# Substitutions in a minibinder against the pilus assembly protein CpaE

The binder covered an exposed β-strand of the pilus assembly protein CpaE from Chloroflexota, together with the adjoining loops and part of a nearby helix. This surface offered backbone hydrogen-bonding groups, hydrophobic valine and leucine side chains, and several arginines. All structures and binding outcomes below were predicted computationally, and none was measured.

Target sequence: MIAPTLAKQLKEAGLVWDPQLHDFFMVPEPNLEDRVFVLADLQAYLELYQGRPVVTFHGTAEWALDYILQSEVIWMPTDAQLREILVGLVPGLVLRHTPPAGYTCTIRLAGQTVSFAADQASDAYGQALLHLMQTQQVDERVN

Starting minibinder, 65 residues: MTVQVTIKYKGETDIIYAPLEEGKTRTVPVDLGDKTVTVTVKRLKDKAEVTVSEPGLEVKWRFVN

Computed backbone of the complex, before any changes:
Amino acid sequence: MIAPTLAKQLKEAGLVWDPQLHDFFMVPEPNLEDRVFVLADLQAYLELYQGRPVVTFHGTAEWALDYILQSEVIWMPTDAQLREILVGLVPGLVLRHTPPAGYTCTIRLAGQTVSFAADQASDAYGQALLHLMQTQQVDERVN
Amino acid sequence: MTVQVTIKYKGETDIIYAPLEEGKTRTVPVDLGDKTVTVTVKRLKDKAEVTVSEPGLEVKWRFVN
């Protein structure tokens, strides 16, 4: 899972969330900052009932009284979502896995190779995306 | 469509993601540490042609979204 601080930096850099069912997000409130939420229209859980594994379903009609503005939550994109964004922005994307510990995301910008290393692929991708968003805002030479 | 190319070399795995329209070709340099290879991806209608500038590497590919 992407680091919460990196997800916050991406939002501050202008990453736009178009919410889809099953997307993850966090709420930057003191009692909720350590939790990851999933956008869902129906909740299902793995539980034990009389010693047997079951799936239970919870519909929520009465939760309409509590809400948080979408603008106040932070999208936590998956590594696949981050990768999909990156391949739309750069001509080629390389992720290296170096067992036992590390990932390196490499992108090519204006003939230069830039690399971002992290313990998790989502963080390597997230760092690369943050760099692009910060450089693209400064470098408007295209067009 | 994106073509995912996986290269295994000396215990490391490099995964290349090349977005590519049908009929187009893309070349991606990959630094393997002790050498640099060039991965060429040509998108056809229902498949991709993937070549690597050096023989003897373990190379696989697939389409991803």
């Amino acid at each position: 899972m992407i680091a919460p601080t990196l997800a916050k930096q991406l939002k501050e850099a202008g990453l736009v969330w178009d919410p889809q069912l099953h997307d993850f997000f966090m709420v930057p409130e003191p009692n909720l900052e350590d939790r990851v939420f999933v956008l869902a229209d129906l909740q299902a859980y793995l539980e034990l009932y009389q010693g047997r594994p079951v799936v239970t379903f919870h519909g929520t009609a009465e939760w309409a009284l509590d809400y948080i503005l979408q603008s106040e939550v932070i999208w936590m994109p998956t590594d696949a979502q981050l990768r999909e964004i990156l391949v739309g922005l750069v001509p080629g994307l390389v992720l290296r896995h170096t067992p036992p510990a590390g990932y390196t995301c490499t992108i090519r910008l204006a003939g230069q190779t830039v690399s971002f290393a992290a313990d998790q692929a989502s963080d390597a991708y997230g760092q690369a995306l943050l760099h692009l968003m910060q450089t693209q805002q400064v470098d408007e030479r295209v067009n | 469509m994106t073509v995912q190319v996986t290269i295994k070399y000396k215990g490391e795995t490099d995964i290349i993601y090349a977005p590519l329209e049908e009929g187009k070709t893309r070349t991606v340099p990959v630094d393997l540490g002790d050498k640099t290879v060039t991965v060429t991806v040509k998108r056809l209608k229902d498949k991709a042609e993937v070549t690597v500038s050096e023989p003897g590497l373990e190379v696989k590919w697939r389409f991803v979204n």

In the starting model, the binder's second strand paired with the target through backbone hydrogen bonds from T13, I15 and Y17 to target H97, L95 and L93, respectively. Binder E12 and D14 formed salt bridges with target R96, while binder I16 and P19 rested on target V94 and V87. The binder's third strand added contacts with target P91, R96 and R108. Each step modified the working design, meaning the best design up to that point, and was compared with it.

## 1. L32Y

With L32Y, the complex was predicted to remain about as stable as before. In this binder loop, leucine had only grazed target R96, whereas tyrosine lay against it, and binder D14 gained contact with target V94. The added contacts brought no clear benefit, and L32 was retained.

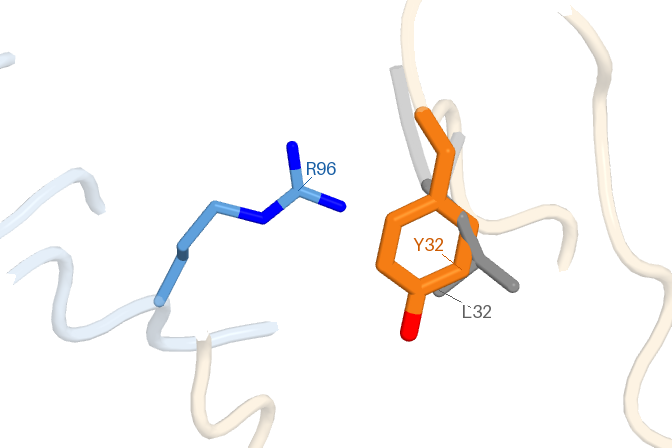
Binder L32Y beside target R96, with the old side chain in gray, the new one in orange and target residues in blue. Here and below, any dashes link polar atoms that lie close in one sampled model; the text follows the consensus of the predictions, so the two can differ.

## 2. D14E and Y17L

For D14E with Y17L, predicted binding fell sharply. In the second strand, D14 had paired with target R96, and the Y17 ring had rested against target R83, V87 and L93. The variant could not be placed reliably, so its contacts were unknown. This step alone could not separate lengthening the acid from removing the ring, and both substitutions were discarded.

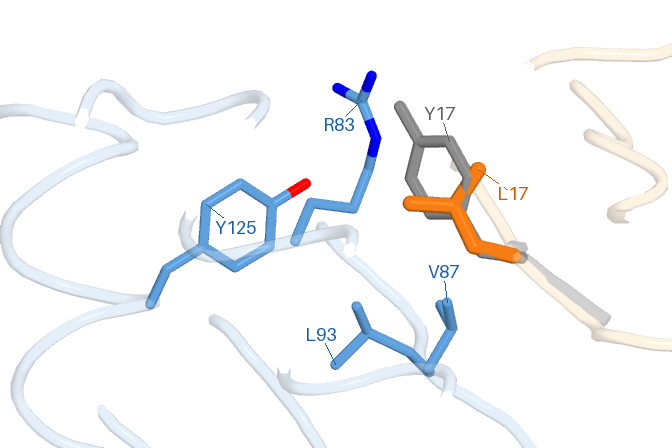
Y17L, with the variant laid onto the earlier design's pose, near target R83, V87, L93 and Y125.

## 3. E12D and Y17L

E12D with Y17L made modelled binding deteriorate greatly versus the working design. Binder E12 had reached both R96 and T98 of the target. Aspartate keeps the charge on a shorter side chain, which may have strained those contacts while the ring at position 17 was also missing. No dependable pose was available to check this, and the pair was dropped.

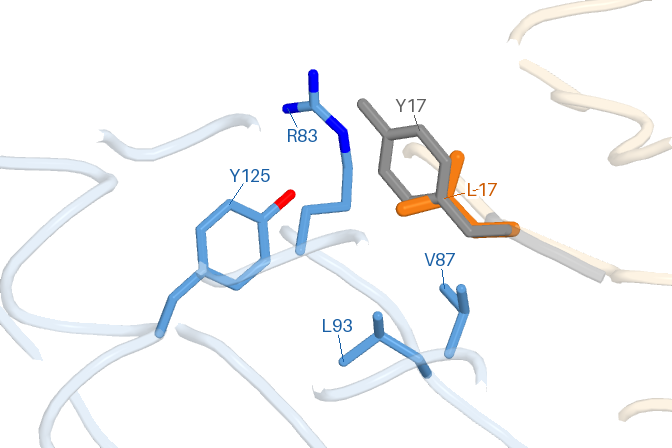
Y17L shown with target R83, V87, L93 and Y125.

## 4. Y17L

Swapping in Y17L alone left a weaker predicted binder, again with an uncertain placement. Leucine is hydrophobic but probably could not replace the broad ring spanning target R83, V87 and L93. The loss was smaller than in steps 2 and 3, suggesting that D14E and E12D had each added a penalty there. Y17 was retained.

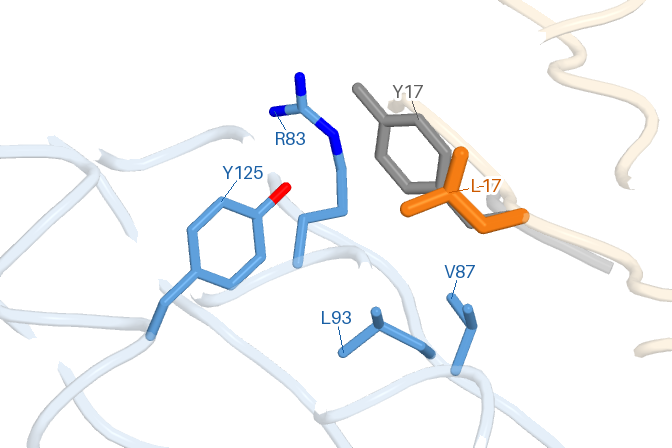
The single substitution Y17L among target R83, V87, L93 and Y125.

## 5. Y17K and P29K

Relative to the working design, Y17K with P29K made the computed interaction much weaker. Binder Y17 had adjoined target R83, and P29, in the third strand, had leaned on target R108. Both substitutions therefore put positive charge near an arginine. Repulsion and lost packing were plausible causes, but the variant had no trustworthy pose and neither lysine was tested alone. Neither was kept.

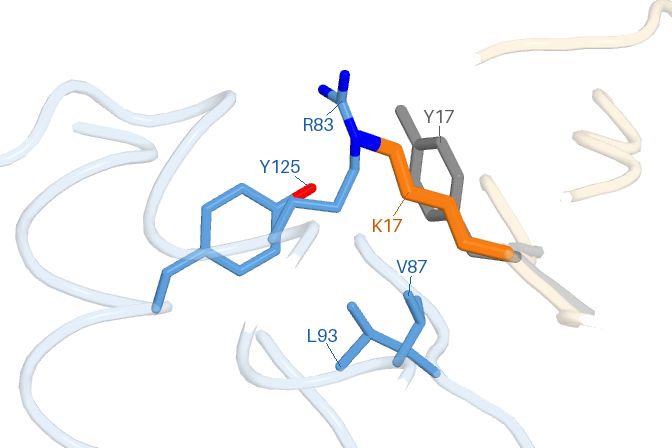
Y17K, with the variant superimposed on the earlier design's pose, near target R83, V87, L93 and Y125.

## 6. D14E

Owing to D14E, the modelled complex weakened. Aspartate had lain against target R96 and formed a salt bridge with it, whereas the glutamate variant could not be positioned with confidence. Since the charge was unchanged, the longer, more flexible acid may have fitted this site less well. The working design was unchanged.

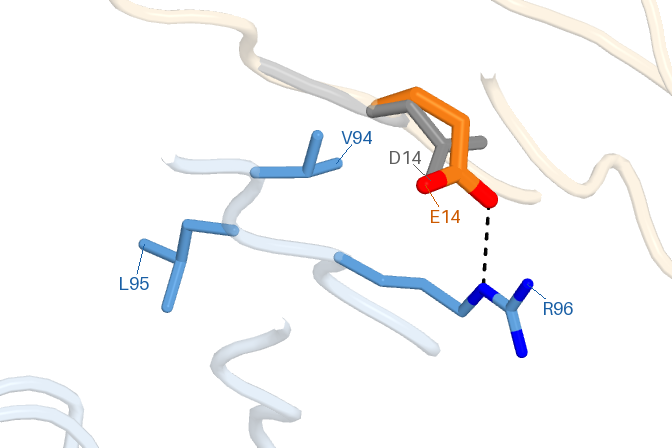
D14E opposite target V94, L95 and R96.

## 7. I16L

For I16L, predicted binding stayed about level. Both isomers sat against target V94 from the second strand, and binder V30 also gained contact with that valine. The site appeared to tolerate different branching at the same size without profiting from it, so leucine was not adopted.

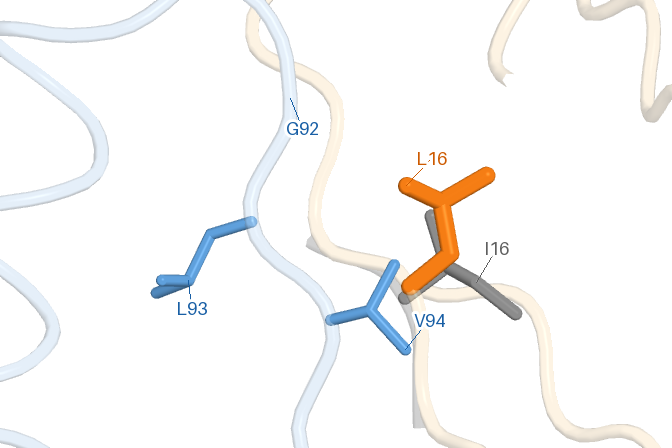
I16L alongside target G92, L93 and V94.

## 8. N65H

After N65H, computed binding held steady versus the working design. The binder's last residue only brushed target E84, whether it was asparagine or histidine. It was probably too peripheral for this exchange to matter, and N65 remained.

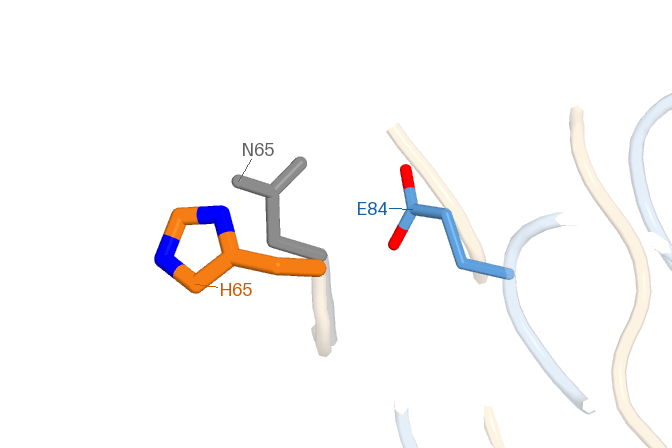
N65H near target E84.

## 9. D14Y and A18E

Swapping in D14Y and A18E gave a stronger predicted binder. Y14 lay against target R96 without the former salt bridge, and E18 lightly touched target G92, where alanine had made no lasting contact. Binder E12 also lost its salt bridge to R96, and binder R26 lost its hydrogen bond and packing with target P91.

An aromatic ring can stack against an arginine's flat, charged end, which may have outweighed these losses, although neither substitution was tested alone. Both entered the working design.

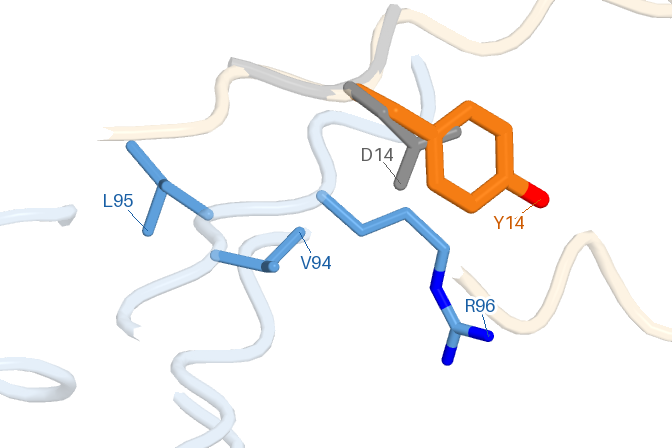
D14Y opposite target V94, L95 and R96.

## 10. T2R and E12Y

Relative to the new working design, T2R with E12Y made the predicted interaction far weaker. T2, in the first strand, had skimmed target V87, while E12 had both touched and hydrogen-bonded to target T98. Losing that polar contact or adding a bulky positive residue could have been responsible, but no reliable pose emerged. Both substitutions were rejected.

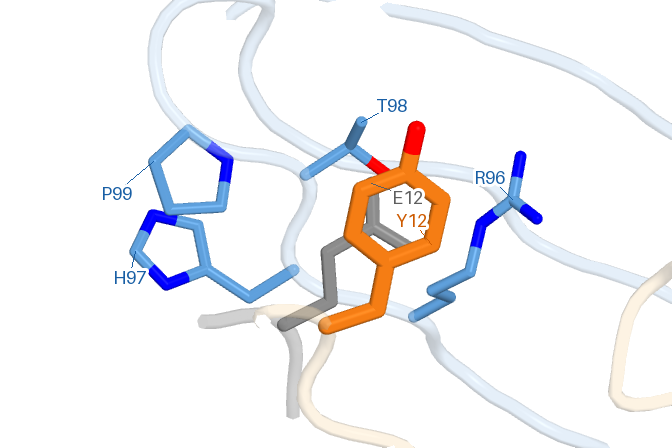
E12Y near target R96, H97, T98 and P99.

## 11. T13Q

Owing to T13Q, the complex was predicted to weaken severely. The backbone hydrogen bond to target H97 persisted, so the contacts did not explain the result. One possibility is that β-branched threonine, which favors strand conformations, supported the pairing better than flexible glutamine. T13 was retained.

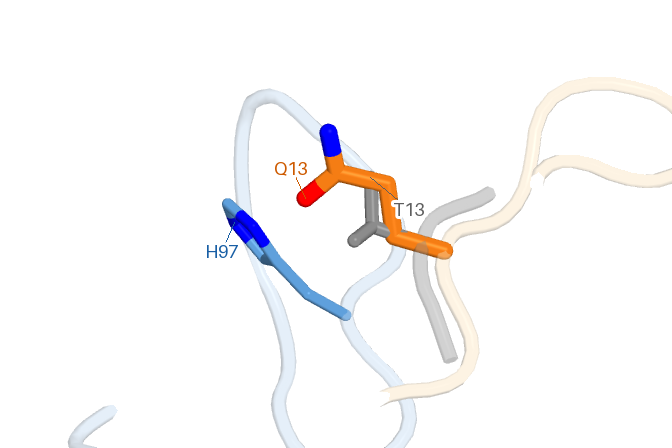
T13Q beside target H97.

## 12. E12F and I16A

For E12F with I16A, modelled binding went down. F12 lay against target R96 and T98 but lacked glutamate's hydrogen bond to T98. A16 made only glancing contact with target L93 and V94, where isoleucine had sat firmly on V94. Either loss could have contributed, and the pair was discarded.

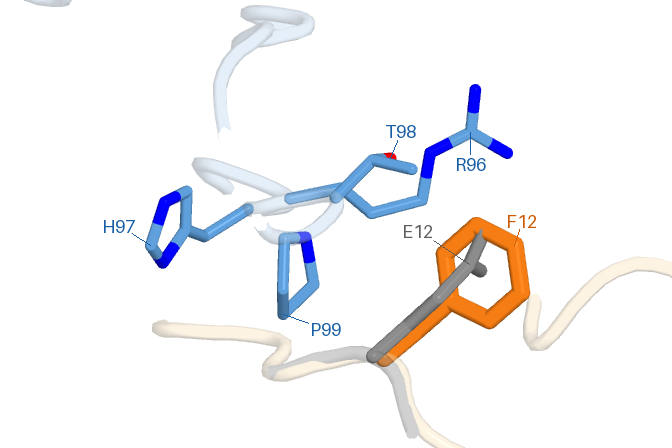
E12F near target R96, H97, T98 and P99.

## 13. I16V

With I16V, predicted binding improved over the working design. Valine contacted target V94 as isoleucine had, so the contacts offered no explanation. It keeps the strand-favoring β-branch with one less carbon and may have fitted more comfortably than isoleucine or leucine, while reaching farther than alanine. V16 was carried forward.

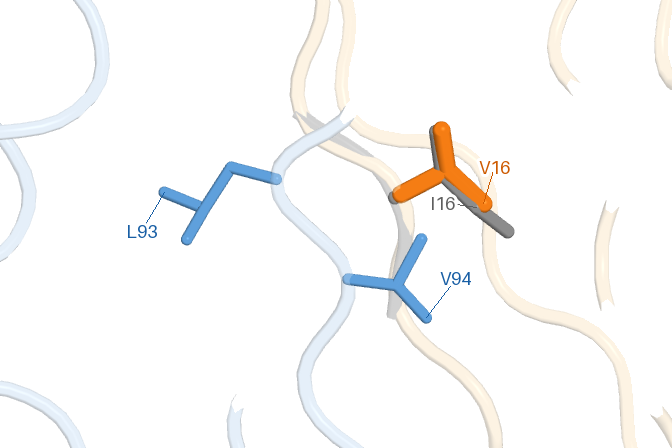
I16V alongside target L93 and V94.

## 14. E18I and P19S

Swapping in E18I and P19S left the design a weaker binder in the prediction. Position 18 exchanged a marginal contact with target G92 for one with P91, and serine still met target V87. The salt bridge from binder E12 to target R96 returned, as did the contacts from binder R26 to target P91, but these did not compensate. Serine may have suited the valine less well than rigid, nonpolar proline, though its effect was not isolated. Neither substitution was kept.

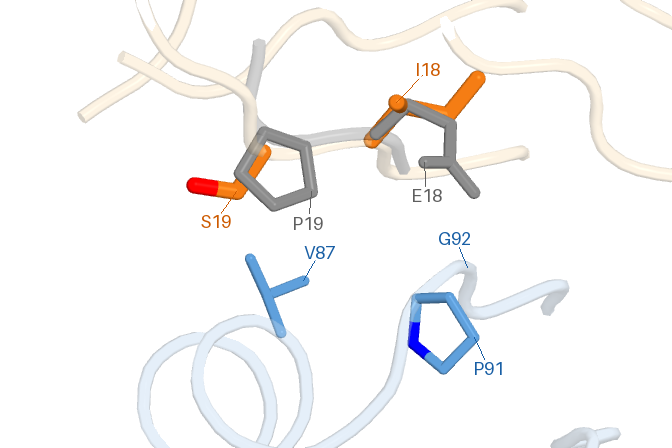
P19S and E18I with target V87, P91 and G92.

## 15. E12F and E18F

Relative to the working design, E12F with E18F made the computed interaction much weaker. The binder adopted a different pose, in which F12 left target T98 and only grazed G111, and F18 had no consistent partner. Replacing both acids with aromatic rings removed the hydrogen bond to T98 and may have reduced attraction to this arginine-bearing surface. Both glutamates were retained.

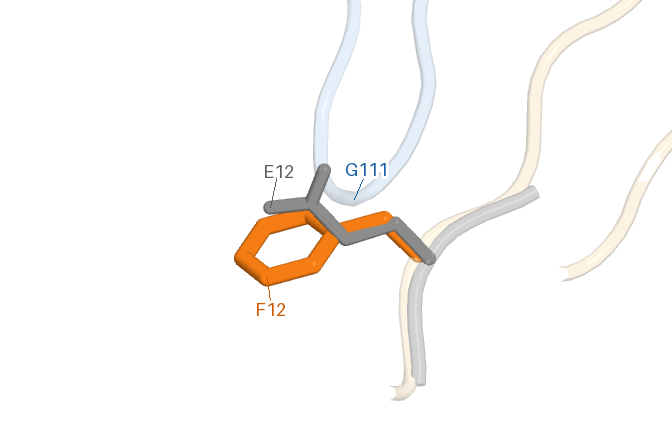
E12F near target G111, with the old binder laid onto the new pose.

## 16. I15L

Owing to I15L, the predicted complex strengthened. Leucine preserved the backbone hydrogen bond to target L95 and also nestled against that residue, while binder Y14 gained contact with target V94. Moving the branch one carbon farther from the backbone probably allowed closer packing between the paired strands. L15 was adopted.

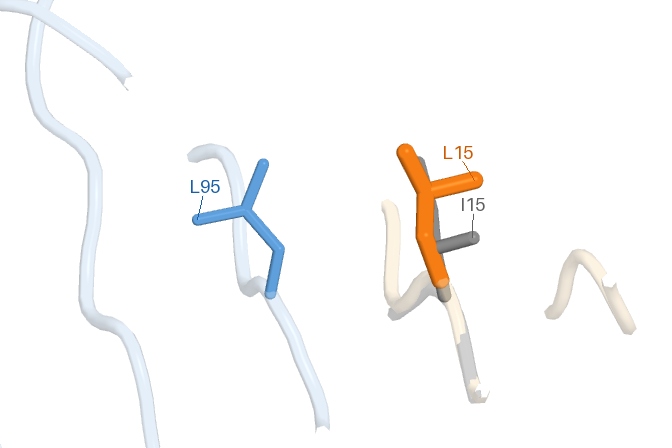
I15L beside target L95.

## The final design and what the target favors

The best design came from step 16 and carried D14Y, I15L, I16V and A18E. Its interface was modelled with confidence, and its predicted binding was far better than that of the starting design.

Final sequence: MTVQVTIKYKGETYLVYEPLEEGKTRTVPVDLGDKTVTVTVKRLKDKAEVTVSEPGLEVKWRFVN

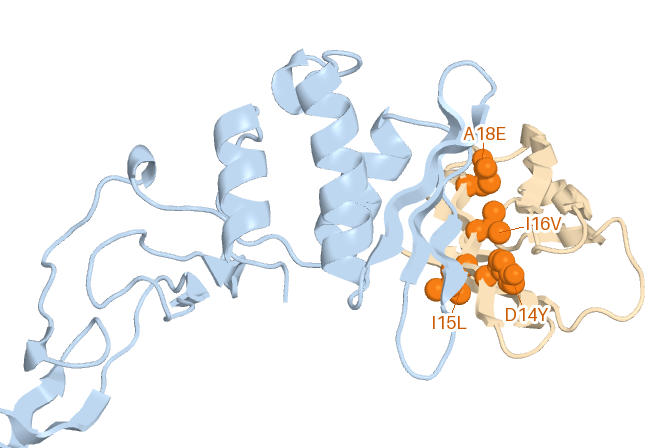
The final complex, with the target in pale blue, the binder in pale orange and side chains that differ from the start as orange spheres.

The predictions favored a binder strand whose backbone at positions 13, 15 and 17 paired with target H97, L95 and L93. Along it, they preferred threonine at 13, leucine at 15 against target L95, compact valine at 16 against target V94, and tyrosine at 17 against target R83 and L93. Tyrosine at 14, covering target V94 and R96, was favored jointly with glutamate at 18. At the ends, the best design kept glutamate at 12, hydrogen-bonded to target T98, and proline at 19 against target V87, although these positions were varied only in pairs.

The predictions disfavored replacing the ring at binder position 17 with leucine, placing glutamine at 13 and lengthening the acid at 14. Every combination that replaced E12, P19 or the introduced E18 also fared worse, as did paired lysines near the target's arginines. Salt bridges to target R96 appeared dispensable, and substitutions at binder loop positions 32 and 65 made little difference. All predicted gains came from the strand that paired with the target.